Designing a nanobody against a Shewanella antitoxin protein

The target is the antitoxin Xre/MbcA/ParS toxin-binding domain-containing protein from Shewanella.

Target sequence: MTKFYGDTIRLSFHKSHLFLVVITILRTFLKWRQLIMVTEAPSASELFRRACDIYDGDLVLAEQLFNSNIPALGNRKPNELLSSPDGRRLLDDLLLKIEYGEFS

Starting nanobody, numbered sequentially along the chain: QVQLVESGGGLVQAGGSLRLSCGASGTLLDSVFMGWYRQASGKQRELVASINDRGTTKYADSVKGRFTISRDNAKNTVYLQMNSLKPEDTAVYYCKALAFDDFGRYTYWGQGTQVTVSS

Modelled complex:
């Protein structure tokens, strides 16, 4: 019971700021392109670990994702984007959409 | 250059145990995911067990409860403890490492070690 309400409060706390968080995310998205040069891109290992976490620690599924041509990435593979900061930022954005968008 | 070297394979009777080791003969990068795969004659290579750079493990359903993967980060070595072995576990066992640096992902495979489980 407490864990259920605690999880609901945590989700609701994140989603209680949902209106502001969504607006902030949208504004951050628009301004993020302007701040990319200052913000350090996530490392390749961090991005891969996040992909694993999205799939409940499944290394095989994460590897399959990273070796798949992804339409949202211009039909490129995540593995092809790891060598540049801009590529890693693009992949970070994809993983955020998968984690929070629940449709990708 | 990194080379993975497996050891510990051999012939064992059903119900027995073996411990496989996979050591790196070079400097691995800071973030390394490790796994054991196996390939039985005439079959596709399959993942048996994996361990990520934080120590989180995953197992194939066919080996859960019987096999345990572990690693020694100081030695860049991964182990596969195989208990309650069955003839179906007979295969060439391969070690795999996924290593990352600032420029990409690198995949390393060992040459394999034969495990034969007899009745």
């Amino acid at each position: 019971m407490t864990k259920f309400y605690g999880d609901t409060i945590r989700l609701s706390f994140h989603k209680s700021h949902l209106f502001l968080v969504v607006i902030t995310i949208l504004r951050t998205f628009l301004k993020w392109r302007q701040l990319i040069m200052v913000t350090e891109a996530p490392s390749a290992s961090e991005l891969f670990r996040r992909a694993c976490d999205i799939y409940d620690g499944d290394l095989v599924l994460a590897e399959q994702l990273f070796n798949s041509n992804i339409p949202a990435l211009g039909n490129r593979k995540p593995n092809e984007l790891l060598s540049s900061p801009d590529g890693r930022r693009l992949l970070d954005d994809l993983l955020l959409k998968i984690e929070y968008g629940e449709f990708s | 250059q990194v080379q993975l070297v497996e050891s510990g394979g051999g012939l064992v009777q059903a119900g027995g145990s073996l411990r496989l080791s996979c050591g790196a003969s070079g400097t691995l990068l800071d973030s390394v995911f490790m796994g054991w795969y196996r390939q039985a004659s005439g079959k596709q290579r399959e993942l048996v067990a994996s361990i990520n750079d934080r120590g989180t493990t995953k197992y194939a359903d066919s080996v859960k409860g019987r096999f345990t993967i572990s690693r020694d980060n100081a030695k860049n070595t991964v182990y596969l403890q195989m208990n309650s072995l069955k003839p179906e576990d007979t295969a060439v066992y391969y070690c795999k490492a996924l290593a990352f640096d600032d420029f990409g992902r690198y995949t390393y495979w060992g040459q394999g070690t034969q495990v034969t489980v007899s009745s």

Nothing here is measured in an assay; all structures and effects on binding are a model's predictions.

1. The binder's F33, in CDR1, rests against target residues F48, R49 and L59. Is predicted binding diminished by F to L at position 33? Yes, it is diminished, and the starting design remains the parent. The variant has no reliable pose from which to read contacts, but leucine may cover this patch less well than a broad aromatic ring.

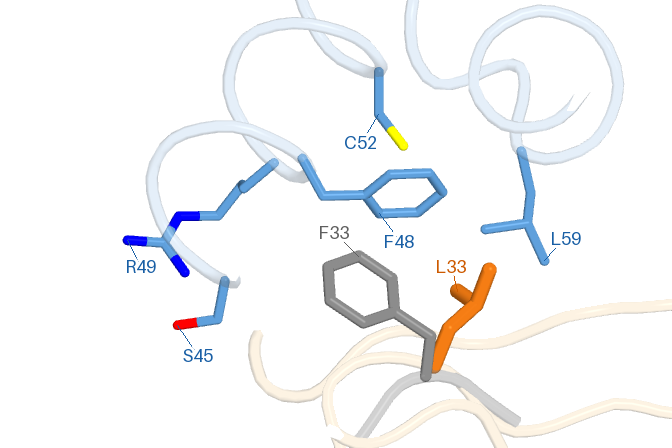
F to L at position 33, overlaid on the parent's pose, with the old side chain gray, the new one orange, and target residues including F48, R49 and L59 blue. Throughout, dashed lines are the polar contacts of just the one model drawn; a bond that most other predictions lack is treated as absent in the text.

2. The binder's M34, also in CDR1, makes no lasting contact with the target. Should M to W at position 34 be avoided? No, it greatly boosts predicted binding, and this variant becomes the parent. W34 makes no lasting contact either, although the binder's K58 now packs against target D56. The contacts do not explain so large a gain; perhaps tryptophan steadies the nanobody beneath its binding loops.

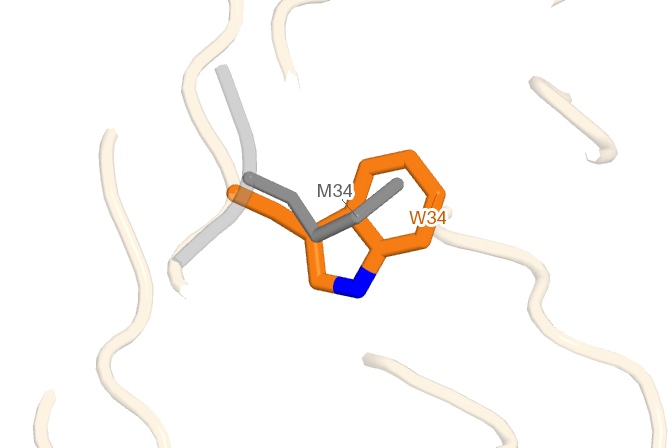
M to W at position 34, with no target residue near enough to draw.

3. In CDR2, the binder's D53 forms a salt bridge with target R49. Does predicted binding go up, go down or stay flat with D to S at position 53? Down, sharply, so the parent is kept. The model cannot place this variant with confidence. A short, neutral serine presumably cannot stand in for the negative charge that pairs with the arginine.

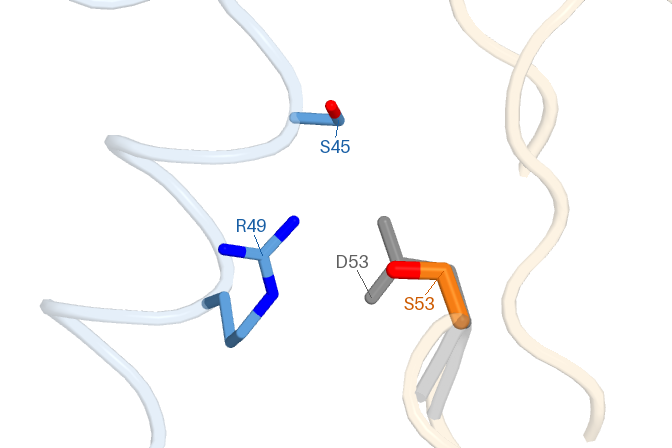
D to S at position 53, overlaid on the parent's pose beside target S45 and R49.

4. The binder's K58, in CDR2, lies against target D56, G57 and D58, with a salt bridge to D56 and a hydrogen bond to its backbone. Does K to N at position 58 strengthen or weaken the modelled complex? It does neither, and the parent stays. N58 lies against target G57 and hydrogen-bonds to the backbones of D56 and G57, which may offset the lost salt bridge.

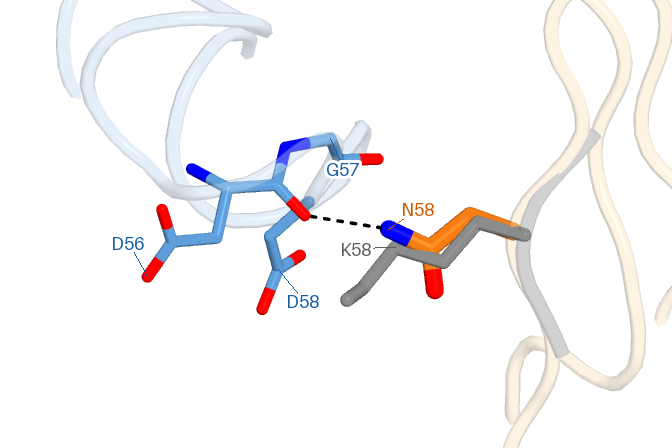
K to N at position 58, with target D56, G57 and D58.

5. In CDR3, the binder's F100 sits against A44, S45 and F48 on a target helix. Is predicted binding diminished by F to A at position 100? Yes, severely, and the replacement is dropped. No dependable pose emerges. Alanine's methyl group probably leaves bare much of the helix surface that the ring covers.

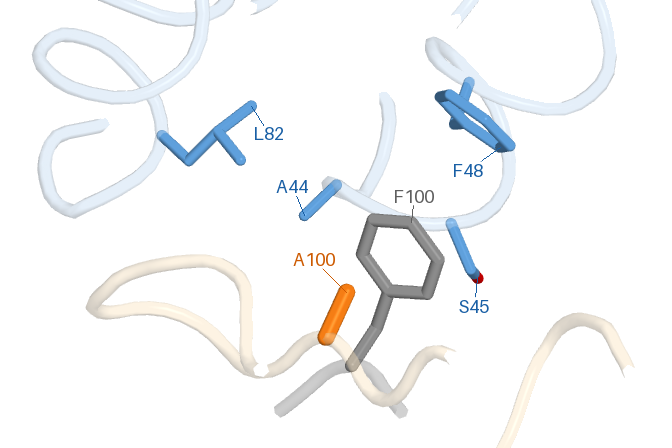
F to A at position 100, overlaid on the parent's pose near target A44, S45, F48 and L82.

6. Also in CDR3, the binder's L98 packs against target F48, L59 and E63, while its D102 only grazes target L82, S83 and R88. Should the pairing of L to K at position 98 with D to Y at position 102 be avoided? Yes, predicted binding drops steeply, and neither replacement is kept. The pose is too uncertain to give contacts. Burying a charge beside target F48 and L59 is a plausible cost, but this variant cannot separate the two replacements.

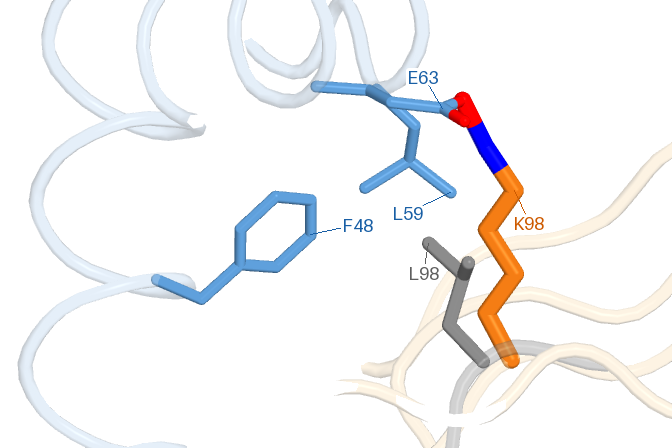
L to K at position 98, with target F48, L59 and E63.

7. The binder's R105, in CDR3, makes a salt bridge with target E63 and a hydrogen bond to target N79. Up, down or flat: where does R to M at position 105 send predicted binding? Up, and this variant is the new parent. M105 gives up both polar links and settles against target F48. A flexible, nonpolar side chain seems to suit this aromatic neighbour well enough to outweigh the loss.

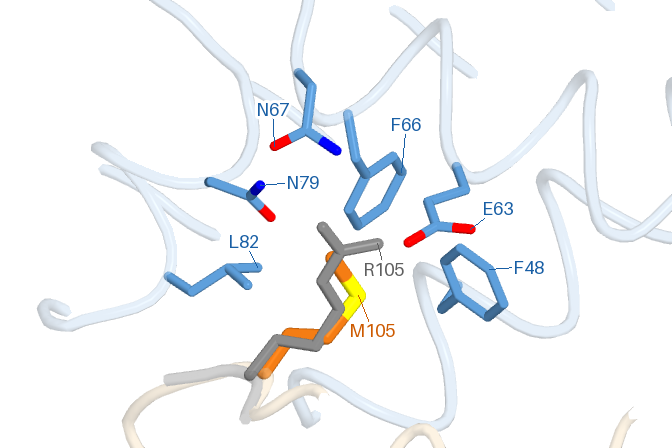
R to M at position 105, with target residues including F48, E63, F66 and N79.

8. The parent's F100 still covers target A44, S45 and F48. Does F to Y at position 100 strengthen or weaken the modelled complex? It weakens it, so phenylalanine stays. Y100 keeps those contacts and reaches target L82. Meanwhile the binder's F33 picks up target S45, and its M105 shifts from target F48 to N79. The added hydroxyl may disturb the packing; taken with the alanine variant, this suggests a site closely fitted to phenylalanine.

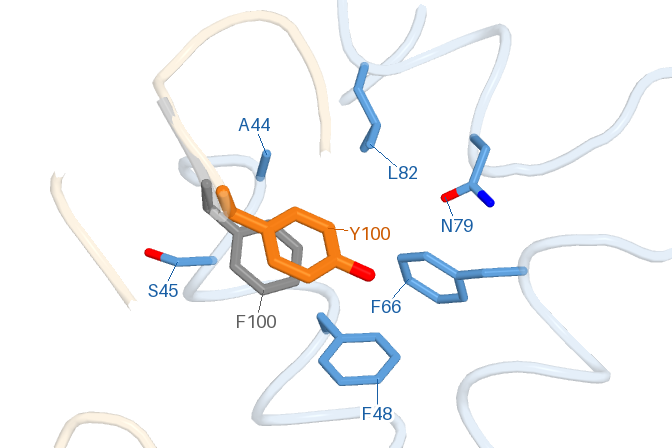
F to Y at position 100, with target residues including A44, S45, F48 and L82.

9. In the present parent, D102 of CDR3 makes a backbone hydrogen bond to target R88. Is binding expected to diminish with D to L at position 102? No, it is about the same, and the parent is retained. L102 only brushes target A44, L82 and R88, so neither the acidic side chain nor that hydrogen bond appears essential.

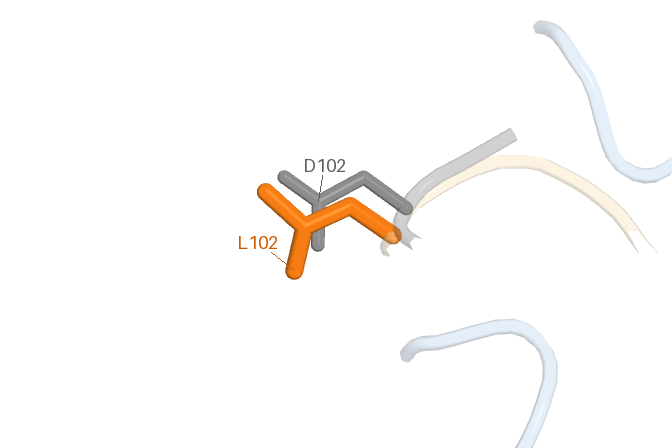
D to L at position 102, with no target residue close enough to show.

10. The binder's F33 contacts target F48, R49 and L59, and its T107, in CDR3, just reaches target E63. Should F to Y at position 33 together with T to E at position 107 be avoided? Yes, predicted binding falls a long way, and both are discarded. Y33 keeps target F48 and L59 but loses R49, while E107 puts a negative charge near target E63. The binder's K58 also loses its packing and salt bridge with target D56. Repulsion and lost contacts may both contribute, so neither replacement can be singled out.

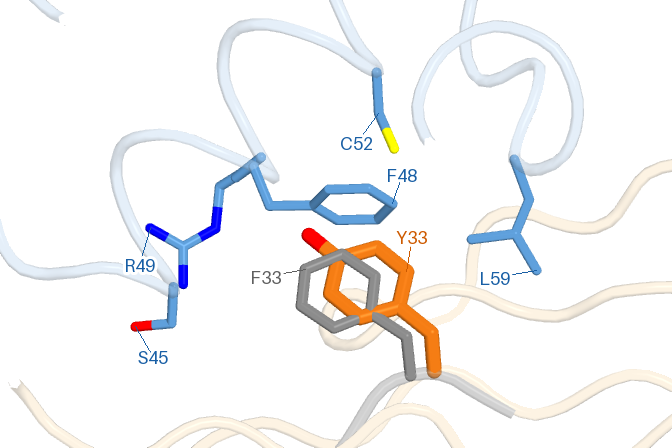
F to Y at position 33, with target residues including F48, R49 and L59.

11. The binder's S50, in CDR2, tucks against target L59. Does predicted binding go up, go down or stay flat with S to G at position 50? Down, by a wide margin, and serine is kept. G50 has no stable target contact, and the binder's K58 loses its salt bridge to target D56, though its V32 now meets target S45. Glycine may leave a gap and loosen the CDR2 backbone.

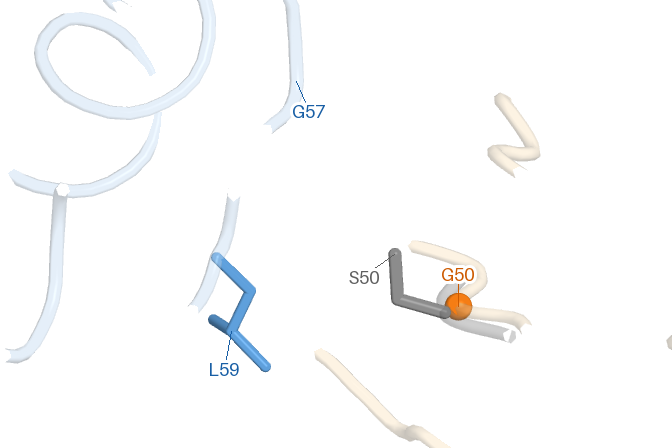
S to G at position 50, with target G57 and L59.

12. The binder's F103, in CDR3, makes only glancing contact with target L82 and S83. Does F to N at position 103 strengthen or weaken the modelled complex? Neither, and the parent is unchanged. N103 just skims target S83, and the ring it replaces probably adds little at this edge of the interface.

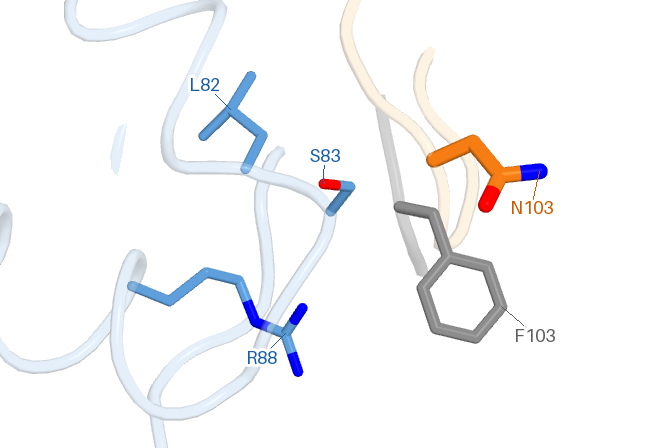
F to N at position 103, with target L82, S83 and R88.

13. The binder's K58 engages the target loop from D56 to D58, and its L98 lies against target F48, L59 and E63. Is predicted binding diminished by K to N at position 58 combined with L to Y at position 98? No, it is enhanced, and both pass into the new parent. N58 lacks the salt bridge but keeps the hydrogen bond to the backbone of target D56 and the contact with G57. Y98 retains leucine's partners and adds a hydrogen bond to target E63, while the binder's F33 loses touch with target L59. Since N58 alone is neutral in an earlier parent, tyrosine's ring and hydroxyl are the likelier source of the gain, though Y98 is not tested alone.

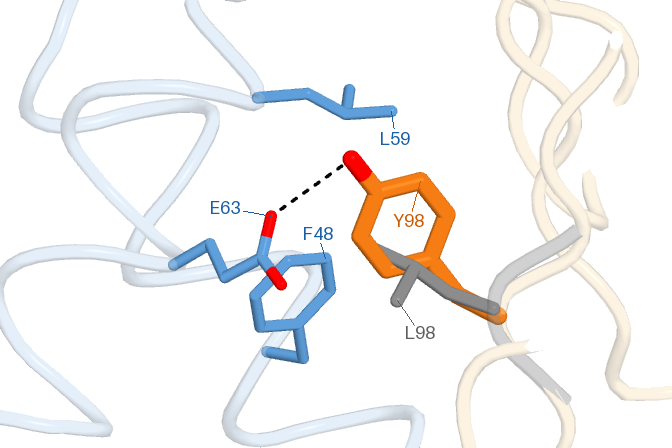
L to Y at position 98, with target F48, L59 and E63.

14. The new parent's D53 still forms a salt bridge with target R49. Should D to S at position 53 be avoided in this background? Yes, predicted binding drops, and aspartate stays. S53 holds no steady contact with the target. The loss is milder than in variant 3, perhaps because the rest of the interface now compensates in part for the missing charge pair.

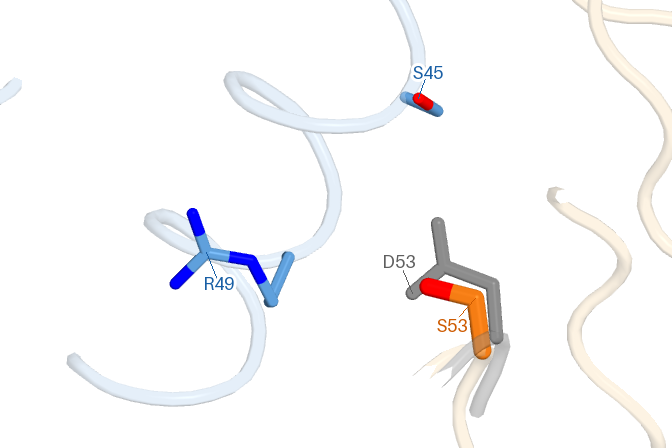
D to S at position 53, with target S45 and R49.

15. The binder's V32, in CDR1, has no persistent target contact, while its D53 pairs with target R49. Up, down or flat: how does predicted binding respond to V to F at position 32 plus D to S at position 53? Down, heavily, and the parent stands. Neither new residue keeps a hold on the target. The fall exceeds that for S53 alone in the same parent, suggesting that F32 adds a cost. The contacts do not show why, though its bulk might distort CDR1.

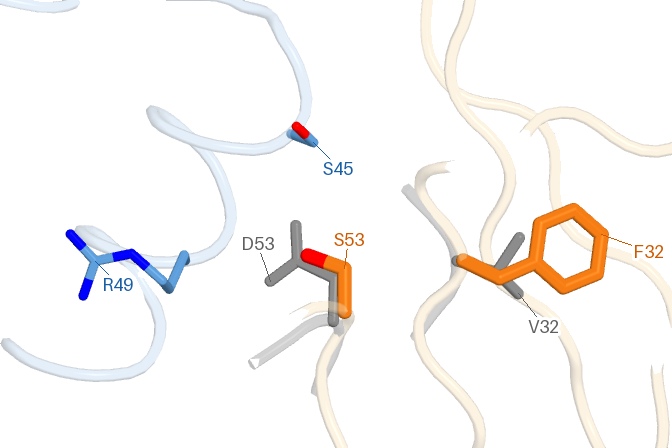
V to F at position 32 and D to S at position 53, with target S45 and R49.

16. The parent's F103 lightly touches target L82 and S83. Does F to G at position 103 strengthen or weaken the modelled complex? It does neither, so the replacement is not carried forward. G103 makes only faint contact with target S83. As with asparagine, the result suggests that this side chain matters little.

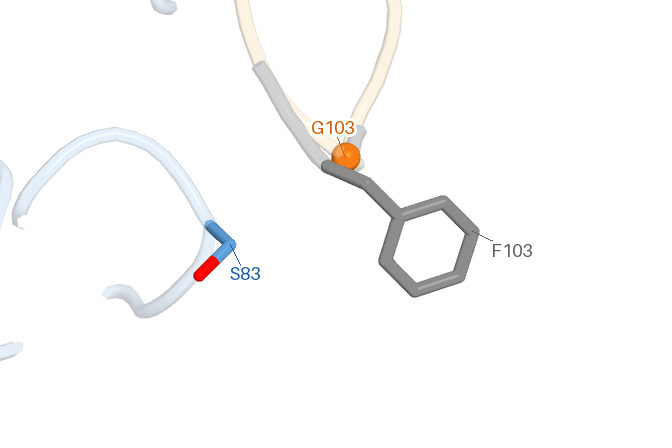
F to G at position 103, with target S83.

The best design overall is variant 13, which carries M to W at position 34, K to N at position 58, L to Y at position 98 and R to M at position 105. It is predicted to bind far better than the starting nanobody, and its interface is modelled with confidence.

Final sequence: QVQLVESGGGLVQAGGSLRLSCGASGTLLDSVFWGWYRQASGKQRELVASINDRGTTNYADSVKGRFTISRDNAKNTVYLQMNSLKPEDTAVYYCKAYAFDDFGMYTYWGQGTQVTVSS

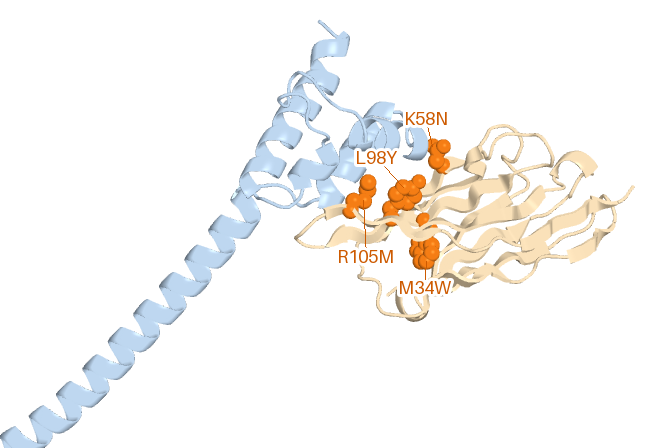
The whole final complex, with the target pale blue, the binder pale orange and the side chains that differ from the start as orange spheres.

Against this target, the predictions favor aromatic and nonpolar cover for its F48, supplied by the binder's F33, Y98, F100 and M105. Phenylalanine fares best of the residues tried at positions 33 and 100, methionine beats arginine at 105, and tyrosine at 98 offers both packing and a hydrogen bond to target E63. They also favor an acidic D53 facing target R49, serine at position 50 against target L59, and tryptophan at 34, which seems to act indirectly. Either lysine or asparagine at binder position 58 can bond to the backbone of target D56. In the final model, the binder's K96 pairs with target E63 and its framework residues Y37 and L47 rest on target V60, though no variant probes them.

Binder positions 102 and 103 tolerate the single replacements tried. The predictions argue against shrinking the side chains at 33, 50 or 100, adding a hydroxyl at 100, or removing the charge at 53. Lysine at 98, glutamate at 107, phenylalanine at 32 and tyrosine at 33 or 102 also call for caution, although each is seen only alongside another replacement.